# Side-chain requirements of a minibinder against a glucose-specific EIIA protein

The binder covers a mixed surface on the PTS system glucose-specific EIIA component of Pseudoalteromonas. A short helix, adjoining loops and several strands present a leucine-rich patch, bordered by amide and charged side chains. All complexes described here are computer models, and the outcomes drawn from them are predictions rather than measurements.

Target sequence: MRVLKQDFYSVKHAALAIHAPFSGRVISQGDAMNPLVRNRLLGLGVELEISNYQLFAPFSGTLLSVNQGGLEFAFKSKQGLKLLVLVNLDEQSLPMTGFKQHLKVGDLVSAGQLVASFDFRKQHHSVFASILLLEPERLNKVLDKCYYQASRVTAANDILFKLTKRINHD

Starting minibinder, 81 residues: MLAGYTVELVTPPATPIILAELKRYEDRAFDDPDEAAVFRELSLEAGPIIPRRGPDPNQSIALARNRDDPSLVDVFIITRR

Predicted complex (target, then binder):
Amino acid sequence: MRVLKQDFYSVKHAALAIHAPFSGRVISQGDAMNPLVRNRLLGLGVELEISNYQLFAPFSGTLLSVNQGGLEFAFKSKQGLKLLVLVNLDEQSLPMTGFKQHLKVGDLVSAGQLVASFDFRKQHHSVFASILLLEPERLNKVLDKCYYQASRVTAANDILFKLTKRINHD
Amino acid sequence: MLAGYTVELVTPPATPIILAELKRYEDRAFDDPDEAAVFRELSLEAGPIIPRRGPDPNQSIALARNRDDPSLVDVFIITRR
Repeated sequence: MRVLKQDFYSVKHAALAIHAPFSGRVISQGDAMNPLVRNRLLGLGVELEISNYQLFAPFSGTLLSVNQGGLEFAFKSKQGLKLLVLVNLDEQSLPMTGFKQHLKVGDLVSAGQLVASFDFRKQHHSVFASILLLEPERLNKVLDKCYYQASRVTAANDILFKLTKRINHD
Repeated sequence: MLAGYTVELVTPPATPIILAELKRYEDRAFDDPDEAAVFRELSLEAGPIIPRRGPDPNQSIALARNRDDPSLVDVFIITRR
């Protein structure tokens, strides 16, 4: 499955649309600070330079996990797609404060539902999040392309990813 | 540098969720003596390692238990230049 910067708006009928879990500026995965993300070892997606303080559910499904005091979130869609959200703090970052988890692990979620709140105001520089489609080799059997919004997204309201089916998947 | 490989330690150490994703990659046999030497040198410094094949044929991963917190895993990305 390829992750494509171009043609996002020309995709009219996606098999699955994934809502932006944070607001921010969309950055290529290849520019991510986390080497696991940059080297595509945790799946395929984008980086976001976060401009809001709240995390929203990317689709209808389940909140699978919350780890590292709010730095790692995993979601599973009703179709079985897994999405990982990593809040990336560098070694110069202060400890995260103001984290509040509004849902419990195992809860059902709806697209755009509030999951967690943060207080990034104490950080001295921009906070980034990696938004990753897990297990791309399994997705590749059914899905062809992942188109992403290339500029800015508003959490919950905007679609970040549009996923298309393989044409010859009969 | 030696043998034409780069080695990058990932920080912070991997959590169980990240480890589970990395363990999905195939266990790797050492079929290049120079790569095997890199893994051997890593094991002397980092302790017992578990190799994995990266998604790129020029890329391998070494997994070692973190010495400060045994619930965490050190990840090394090894790339052929």

The binder's strands meet target Pro35, Leu36 and Leu41, while its first helix extends from target Asn67 past target Leu42 to target Glu135 and Glu137. Each candidate is compared with the parent sequence, the best design at that point. Residues belong to the binder unless assigned to the target.

## 1. Positions 22, 24 and 72

Mutating Leu22 to His, Arg24 to Ile and Leu72 to Tyr gives a large predicted loss. No reliable complex emerges. In the parent's first helix, Leu22 touches target Leu36, and Arg24 forms salt bridges with target Glu135 and Glu137, so removing either nonpolar packing or charge pairing could be responsible.

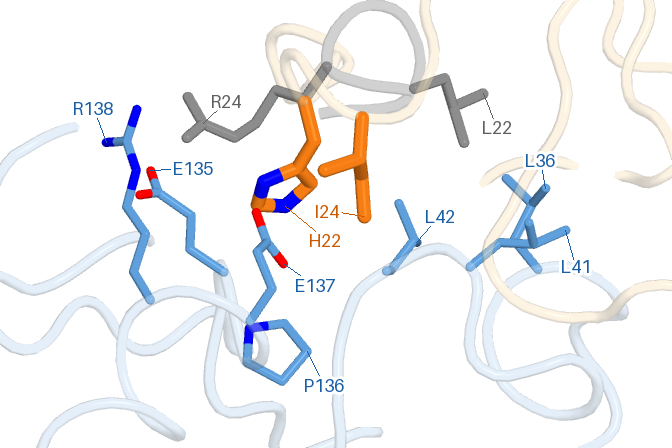
Arg24 to Ile and Leu22 to His overlaid on the parent pose, with old side chains gray, new ones orange, and target residues including Leu36, Glu135 and Glu137 blue. Throughout, dashed lines are the polar contacts of just the one model drawn; some don't hold up in repeat predictions, and the text doesn't count them.

## 2. Positions 17 and 24

Ile17 to Gly with Arg24 to Ala also brings a large predicted loss. The binder cannot be placed with confidence. Beyond the missing arginine, glycine removes the side chain resting on target Asn67 and may loosen the first helix.

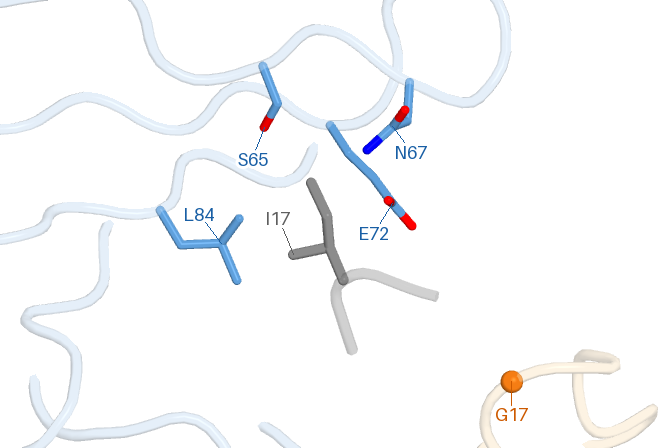
Ile17 to Gly on the parent pose, near target Asn67 and Leu84.

## 3. Positions 8 and 17

Glu8 to Lys and Ile17 to Val leave predicted binding essentially unchanged, and neither is kept. On the first strand, a salt bridge to target Arg38 gives way to neighbouring like charges, while Val17 only grazes target Asn67. The bridge appears dispensable in this setting.

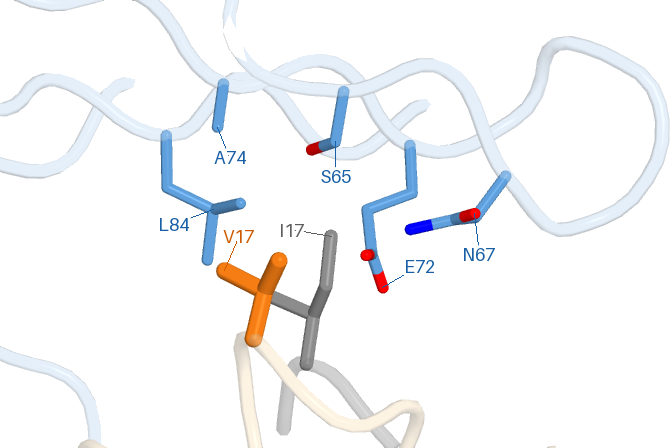
Ile17 to Val beside target Ser65, Asn67 and Leu84.

## 4. Positions 24 and 61

Arg24 to Glu and Ile61 to Tyr produce a large predicted loss. The binding arrangement is uncertain, but glutamate would face acidic target Glu135 and Glu137, and tyrosine on the third strand could crowd target Leu41.

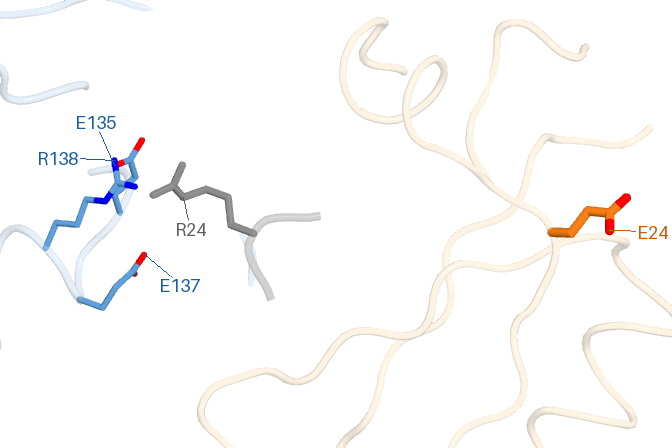
Arg24 to Glu on the parent pose, near target Glu135 and Glu137.

## 5. Positions 17, 57, 59 and 77

With Ile17 to Arg, Pro57 to Glu, Gln59 to Asn and Ile77 to Val, the predicted loss is large. No dependable model separates their effects. The shorter strand residues might forfeit the hydrogen bond from Gln59 to target Asn39 and the packing of Ile77 against target Pro35 and Leu41.

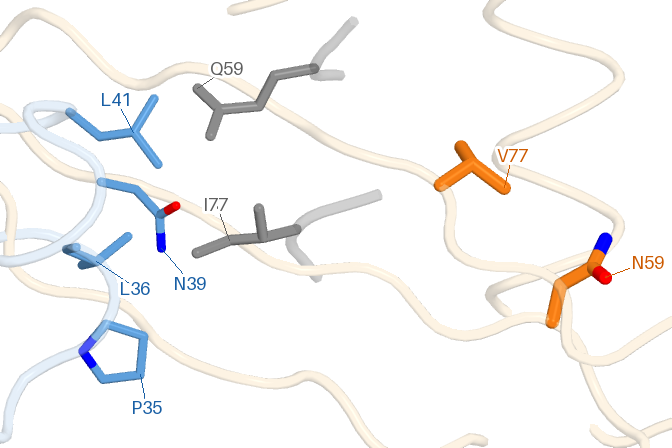
Ile77 to Val and Gln59 to Asn on the parent pose, near target Pro35, Asn39 and Leu41.

## 6. Positions 22, 75 and 77

Leu22 to Ile, Val75 to Phe and Ile77 to Tyr incur a large predicted loss. The parent's side chains lie around target Pro35, Leu36 and Leu41, where aromatic rings on the fourth strand may be too bulky, although there is no trustworthy pose to confirm this.

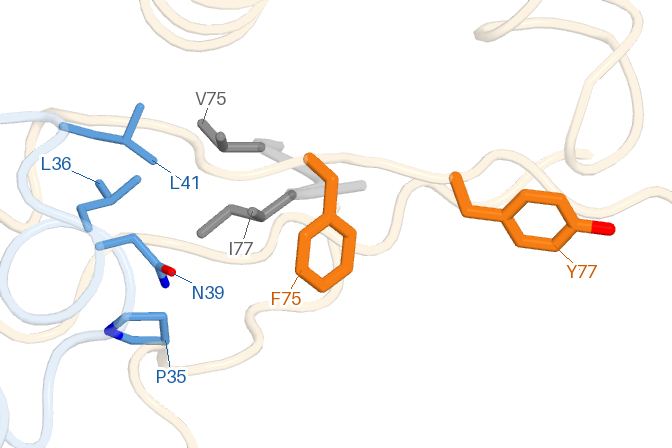
Ile77 to Tyr and Val75 to Phe on the parent pose, near target Pro35 and Leu36.

## 7. Positions 15, 24 and 77

Thr15 to Ser, Arg24 to Leu and Ile77 to Asn yield a predicted loss. Ser15 preserves the loop's hydrogen bond to target Glu72, but Leu24 cannot form salt bridges. Asn77 trades packing on target Leu41 for a hydrogen bond to target Asn39, and Tyr25 also leaves that leucine. The new polar contact apparently fails to compensate.

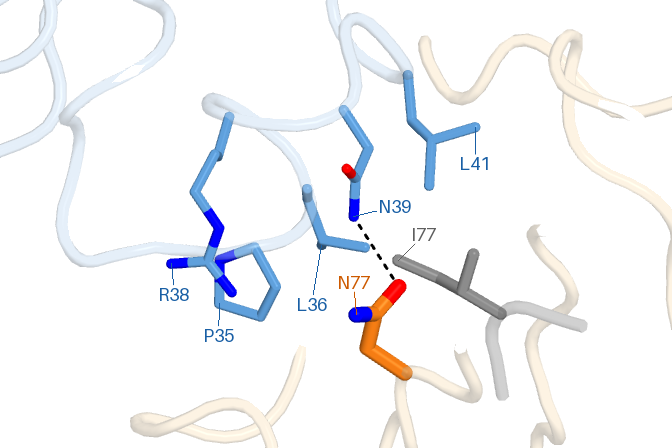
Ile77 to Asn beside target Pro35, Asn39 and Leu41.

## 8. Positions 3, 17 and 25

Combining Ala3 to Pro, Ile17 to Val and Tyr25 to Phe gives a large predicted loss. Phenylalanine lacks the hydroxyl that presumably bonds loop residue Tyr25 to the backbone of target Leu41, but with no reliable complex the cause remains unresolved.

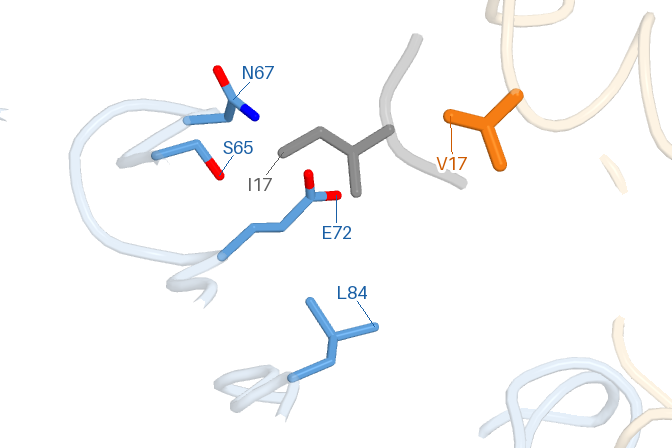
Ile17 to Val on the parent pose, near target Asn67 and Glu72.

## 9. Positions 21, 25 and 51

Glu21 to Ala, Tyr25 to Phe and Pro51 to Val give a predicted gain and enter the parent sequence. Glu21, in the first helix, lies close to target Glu135; alanine removes that likely repulsion and contacts target Leu42. Phe25 stays against target Leu41, whose backbone now bonds to Arg24, while Val51 makes no lasting contact. Phe25 is therefore not harmful in every background.

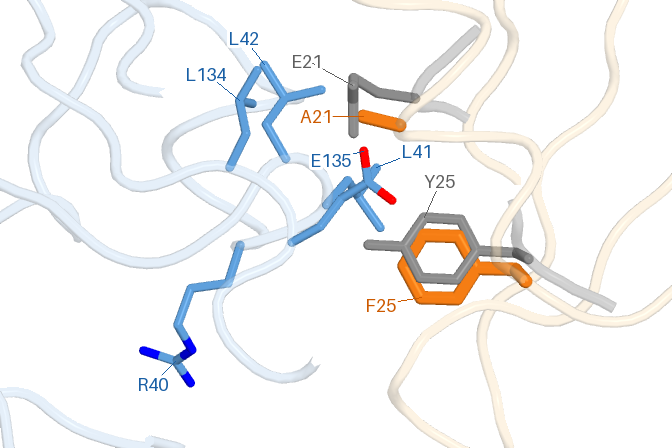
Glu21 to Ala and Tyr25 to Phe beside target Leu41, Leu42 and Glu135.

## 10. Positions 15, 18 and 24

Thr15 to Ile, Ile18 to Leu and Arg24 to Lys lead to a large predicted loss. Ile15 cannot hydrogen-bond to target Glu72, and Leu18 only brushes target Leu42. Lys24 retains the salt bridge to target Glu137 but loses the bond to the backbone of target Leu41, suggesting that charge is only part of arginine's contribution.

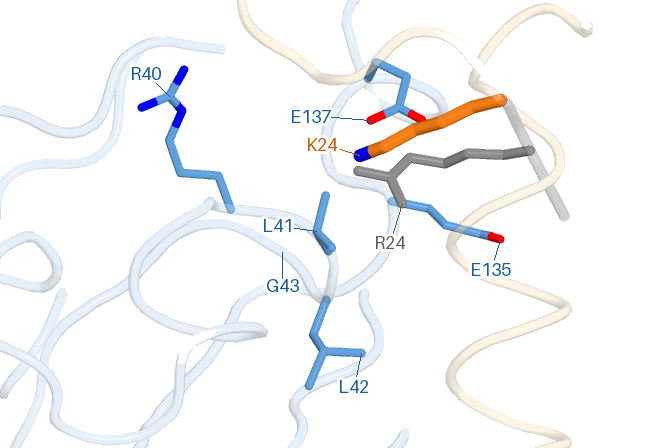
Arg24 to Lys beside target Leu41, Glu135 and Glu137.

## 11. Positions 12 and 42

Pro12 to Val, with the binder's Leu42 to Ile, brings a predicted gain, and both are retained. On the first strand, residue 12 switches from target Gln68 to target Leu36, plausibly a better nonpolar match. Ile17 also reaches target Leu84, and Arg24 bonds to the backbone of target Arg40. Ile42, in the second helix, has no stable target contact.

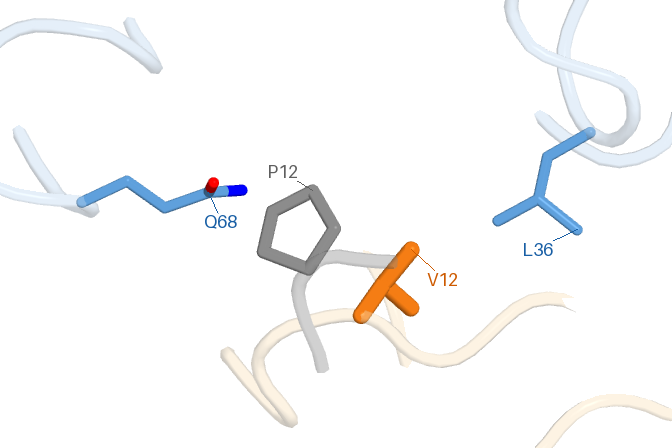
Pro12 to Val with target Leu36 and Gln68.

## 12. Positions 2, 10, 56 and 59

Leu2 to Pro, Val10 to Ile, Asp56 to Glu and Gln59 to Leu together make a predicted gain and are carried forward. The larger Ile10 may fit more closely against the same partners, target Pro35 and Leu36. Glu56 keeps the loop's salt bridge to target Arg40, Leu59 replaces a hydrogen bond to target Asn39 with packing, and Pro2 lies outside the interface. No single mutation can be credited.

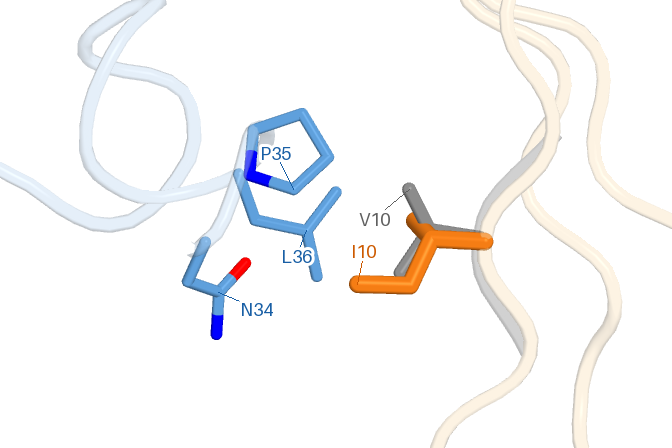
Val10 to Ile beside target Asn34, Pro35 and Leu36.

## 13. Positions 18, 21, 25 and 56

Ile18 to Val, alongside the reversions Ala21 to Glu, Phe25 to Tyr and Glu56 to Asp, gives a predicted loss. Val18 scarcely reaches target Leu42, Tyr25 moves from target Leu41 to target Glu137, and Asp56 loses target Arg40. These changes seem to outweigh a new hydrogen bond from Glu21 to the backbone of target Glu135.

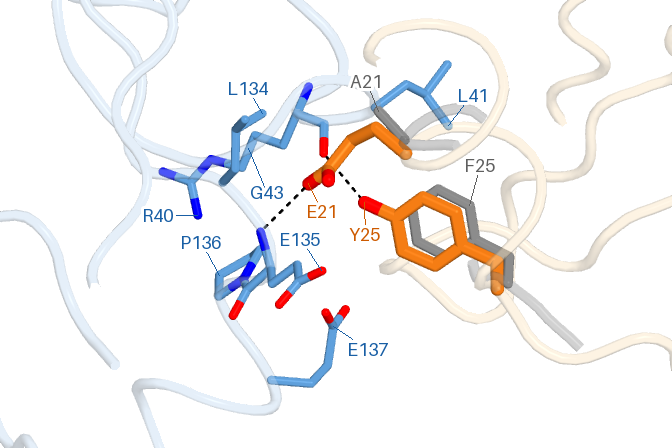
Ala21 to Glu and Phe25 to Tyr near target Leu41, Glu135 and Glu137.

## 14. Positions 9, 17, 18 and 56

For Leu9 to Lys, Ile17 to Pro, Ile18 to Ala and Glu56 to Asp, the predicted loss is large, with no convincing pose. The parent's isoleucines cover target Leu42, Ala74, Leu84 and Leu134. Smaller residues would probably thin this packing, and proline may also disturb the first helix.

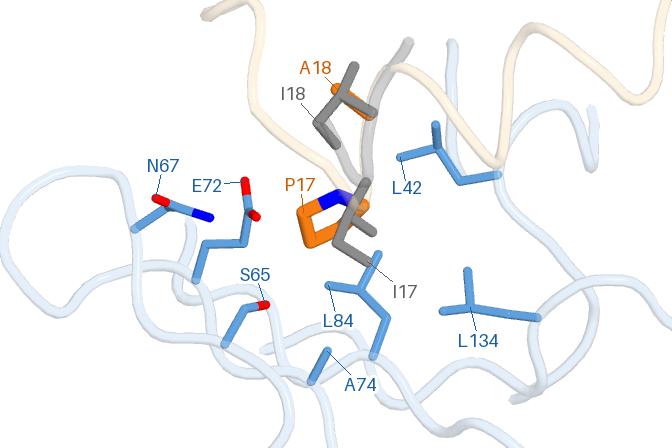
Ile17 to Pro and Ile18 to Ala on the parent pose, near target Leu42, Leu84 and Leu134.

## 15. Positions 78 and 79

Ile78 to Val and Thr79 to Arg are predicted to be neutral, so the parent sequence stands. Neither fourth-strand position holds a target contact in the parent. Arg79 adds a hydrogen bond to target Asn39, perhaps worth little in competition with water.

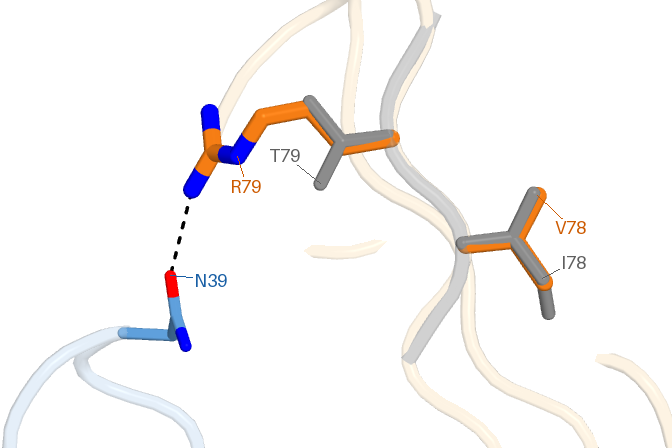
Thr79 to Arg and Ile78 to Val with target Asn39.

## 16. Positions 18 and 59

Ile18 to Leu and Leu59 to His result in a predicted loss. Each keeps its partner, target Leu42 and Asn39 respectively. However, Ile17 loses target Leu134 and Arg24 loses the backbone of target Arg40, suggesting that altered side-chain shape shifts the wider fit.

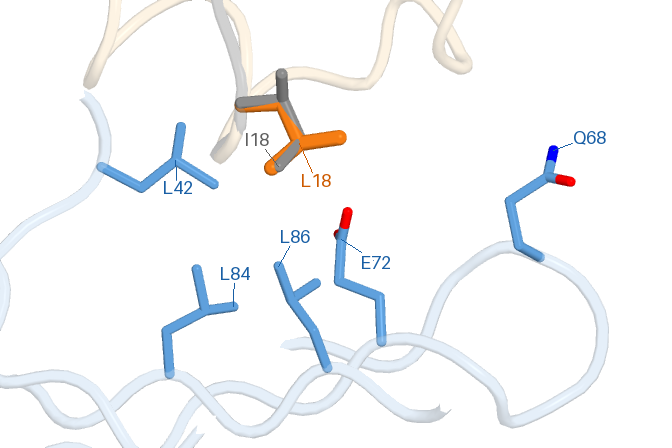
Ile18 to Leu beside target Leu42, Glu72 and Leu84.

## 17. Positions 44 and 73

Leu44 to Arg and Val73 to Ile make no appreciable predicted difference and are not adopted. These positions, in the second helix and fourth strand, lack persistent target contacts before and after mutation.

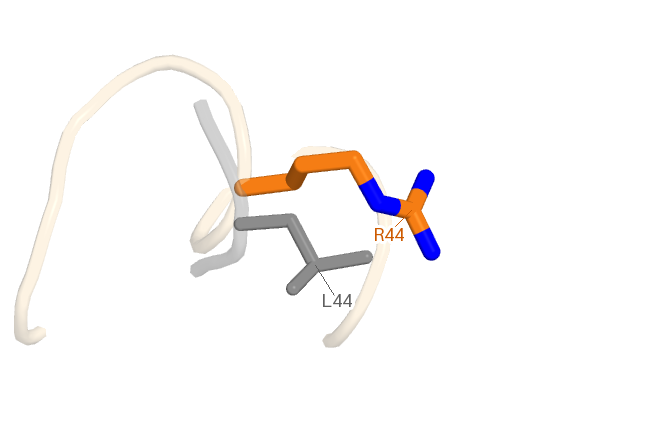
Leu44 to Arg, with no target residue near enough to draw.

## 18. Positions 8, 16, 21 and 25

Glu8 to Trp, Pro16 to Val, Ala21 to Leu and Phe25 to His produce a predicted loss. Trp8 gives up target Pro35 and Arg38, and Val16 makes no steady contact, although His25 bonds to the backbone of target Leu41. Leu21 reaches target Leu134 while Ile17 loses target Ala74, Leu84 and Leu134, so added bulk may displace this part of the helix.

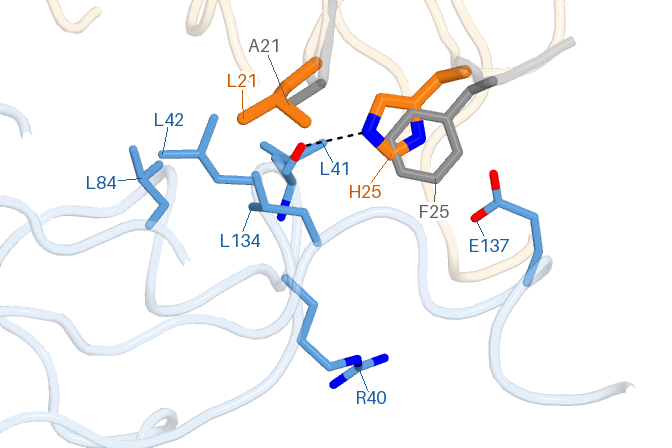
Ala21 to Leu and Phe25 to His near target Leu41, Leu42 and Leu134.

## The final design and the target's preferences

Candidate 12 is the best design, combining its own mutations with those of candidates 9 and 11. It shows a large predicted gain over the start, and its interface is modelled with confidence.

Final sequence: MPAGYTVELITVPATPIILAALKRFEDRAFDDPDEAAVFREISLEAGPIIVRRGPEPNLSIALARNRDDPSLVDVFIITRR

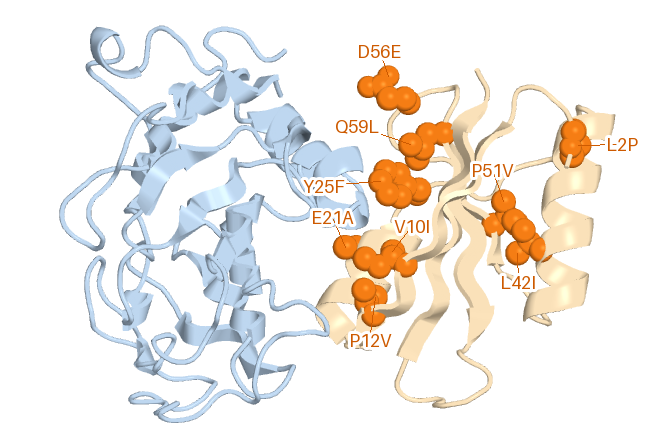
The final complex, with the target pale blue, the binder pale orange and side chains differing from the start as orange spheres.

The predictions favor a closely fitted nonpolar interface, although grouped mutations make each positional preference an inference. On the strands, aliphatic Ile10, Val12, Ile61, Val75 and Ile77 cover target Pro35, Leu36 and Leu41, with Leu59 against target Asn39. Along the first helix and following loop, Ile17 meets target Ala74, Leu84 and Leu134, while Ile18, a small Ala21, Leu22 and aromatic Phe25 cover target Leu41 and Leu42.

Around this patch, the models favor specific polar partners: Thr15 for target Glu72, Glu56 for target Arg40, and Arg24 for both target Glu137 and the backbone of target Arg40 and Leu41. Every candidate replacing Ile18, Arg24 or Ile77 shows a predicted loss, even when the substitute is chemically similar. The predictions also argue against glycine or proline at position 17, acidic or bulky residues at 21, and aromatic rings at 75 and 77.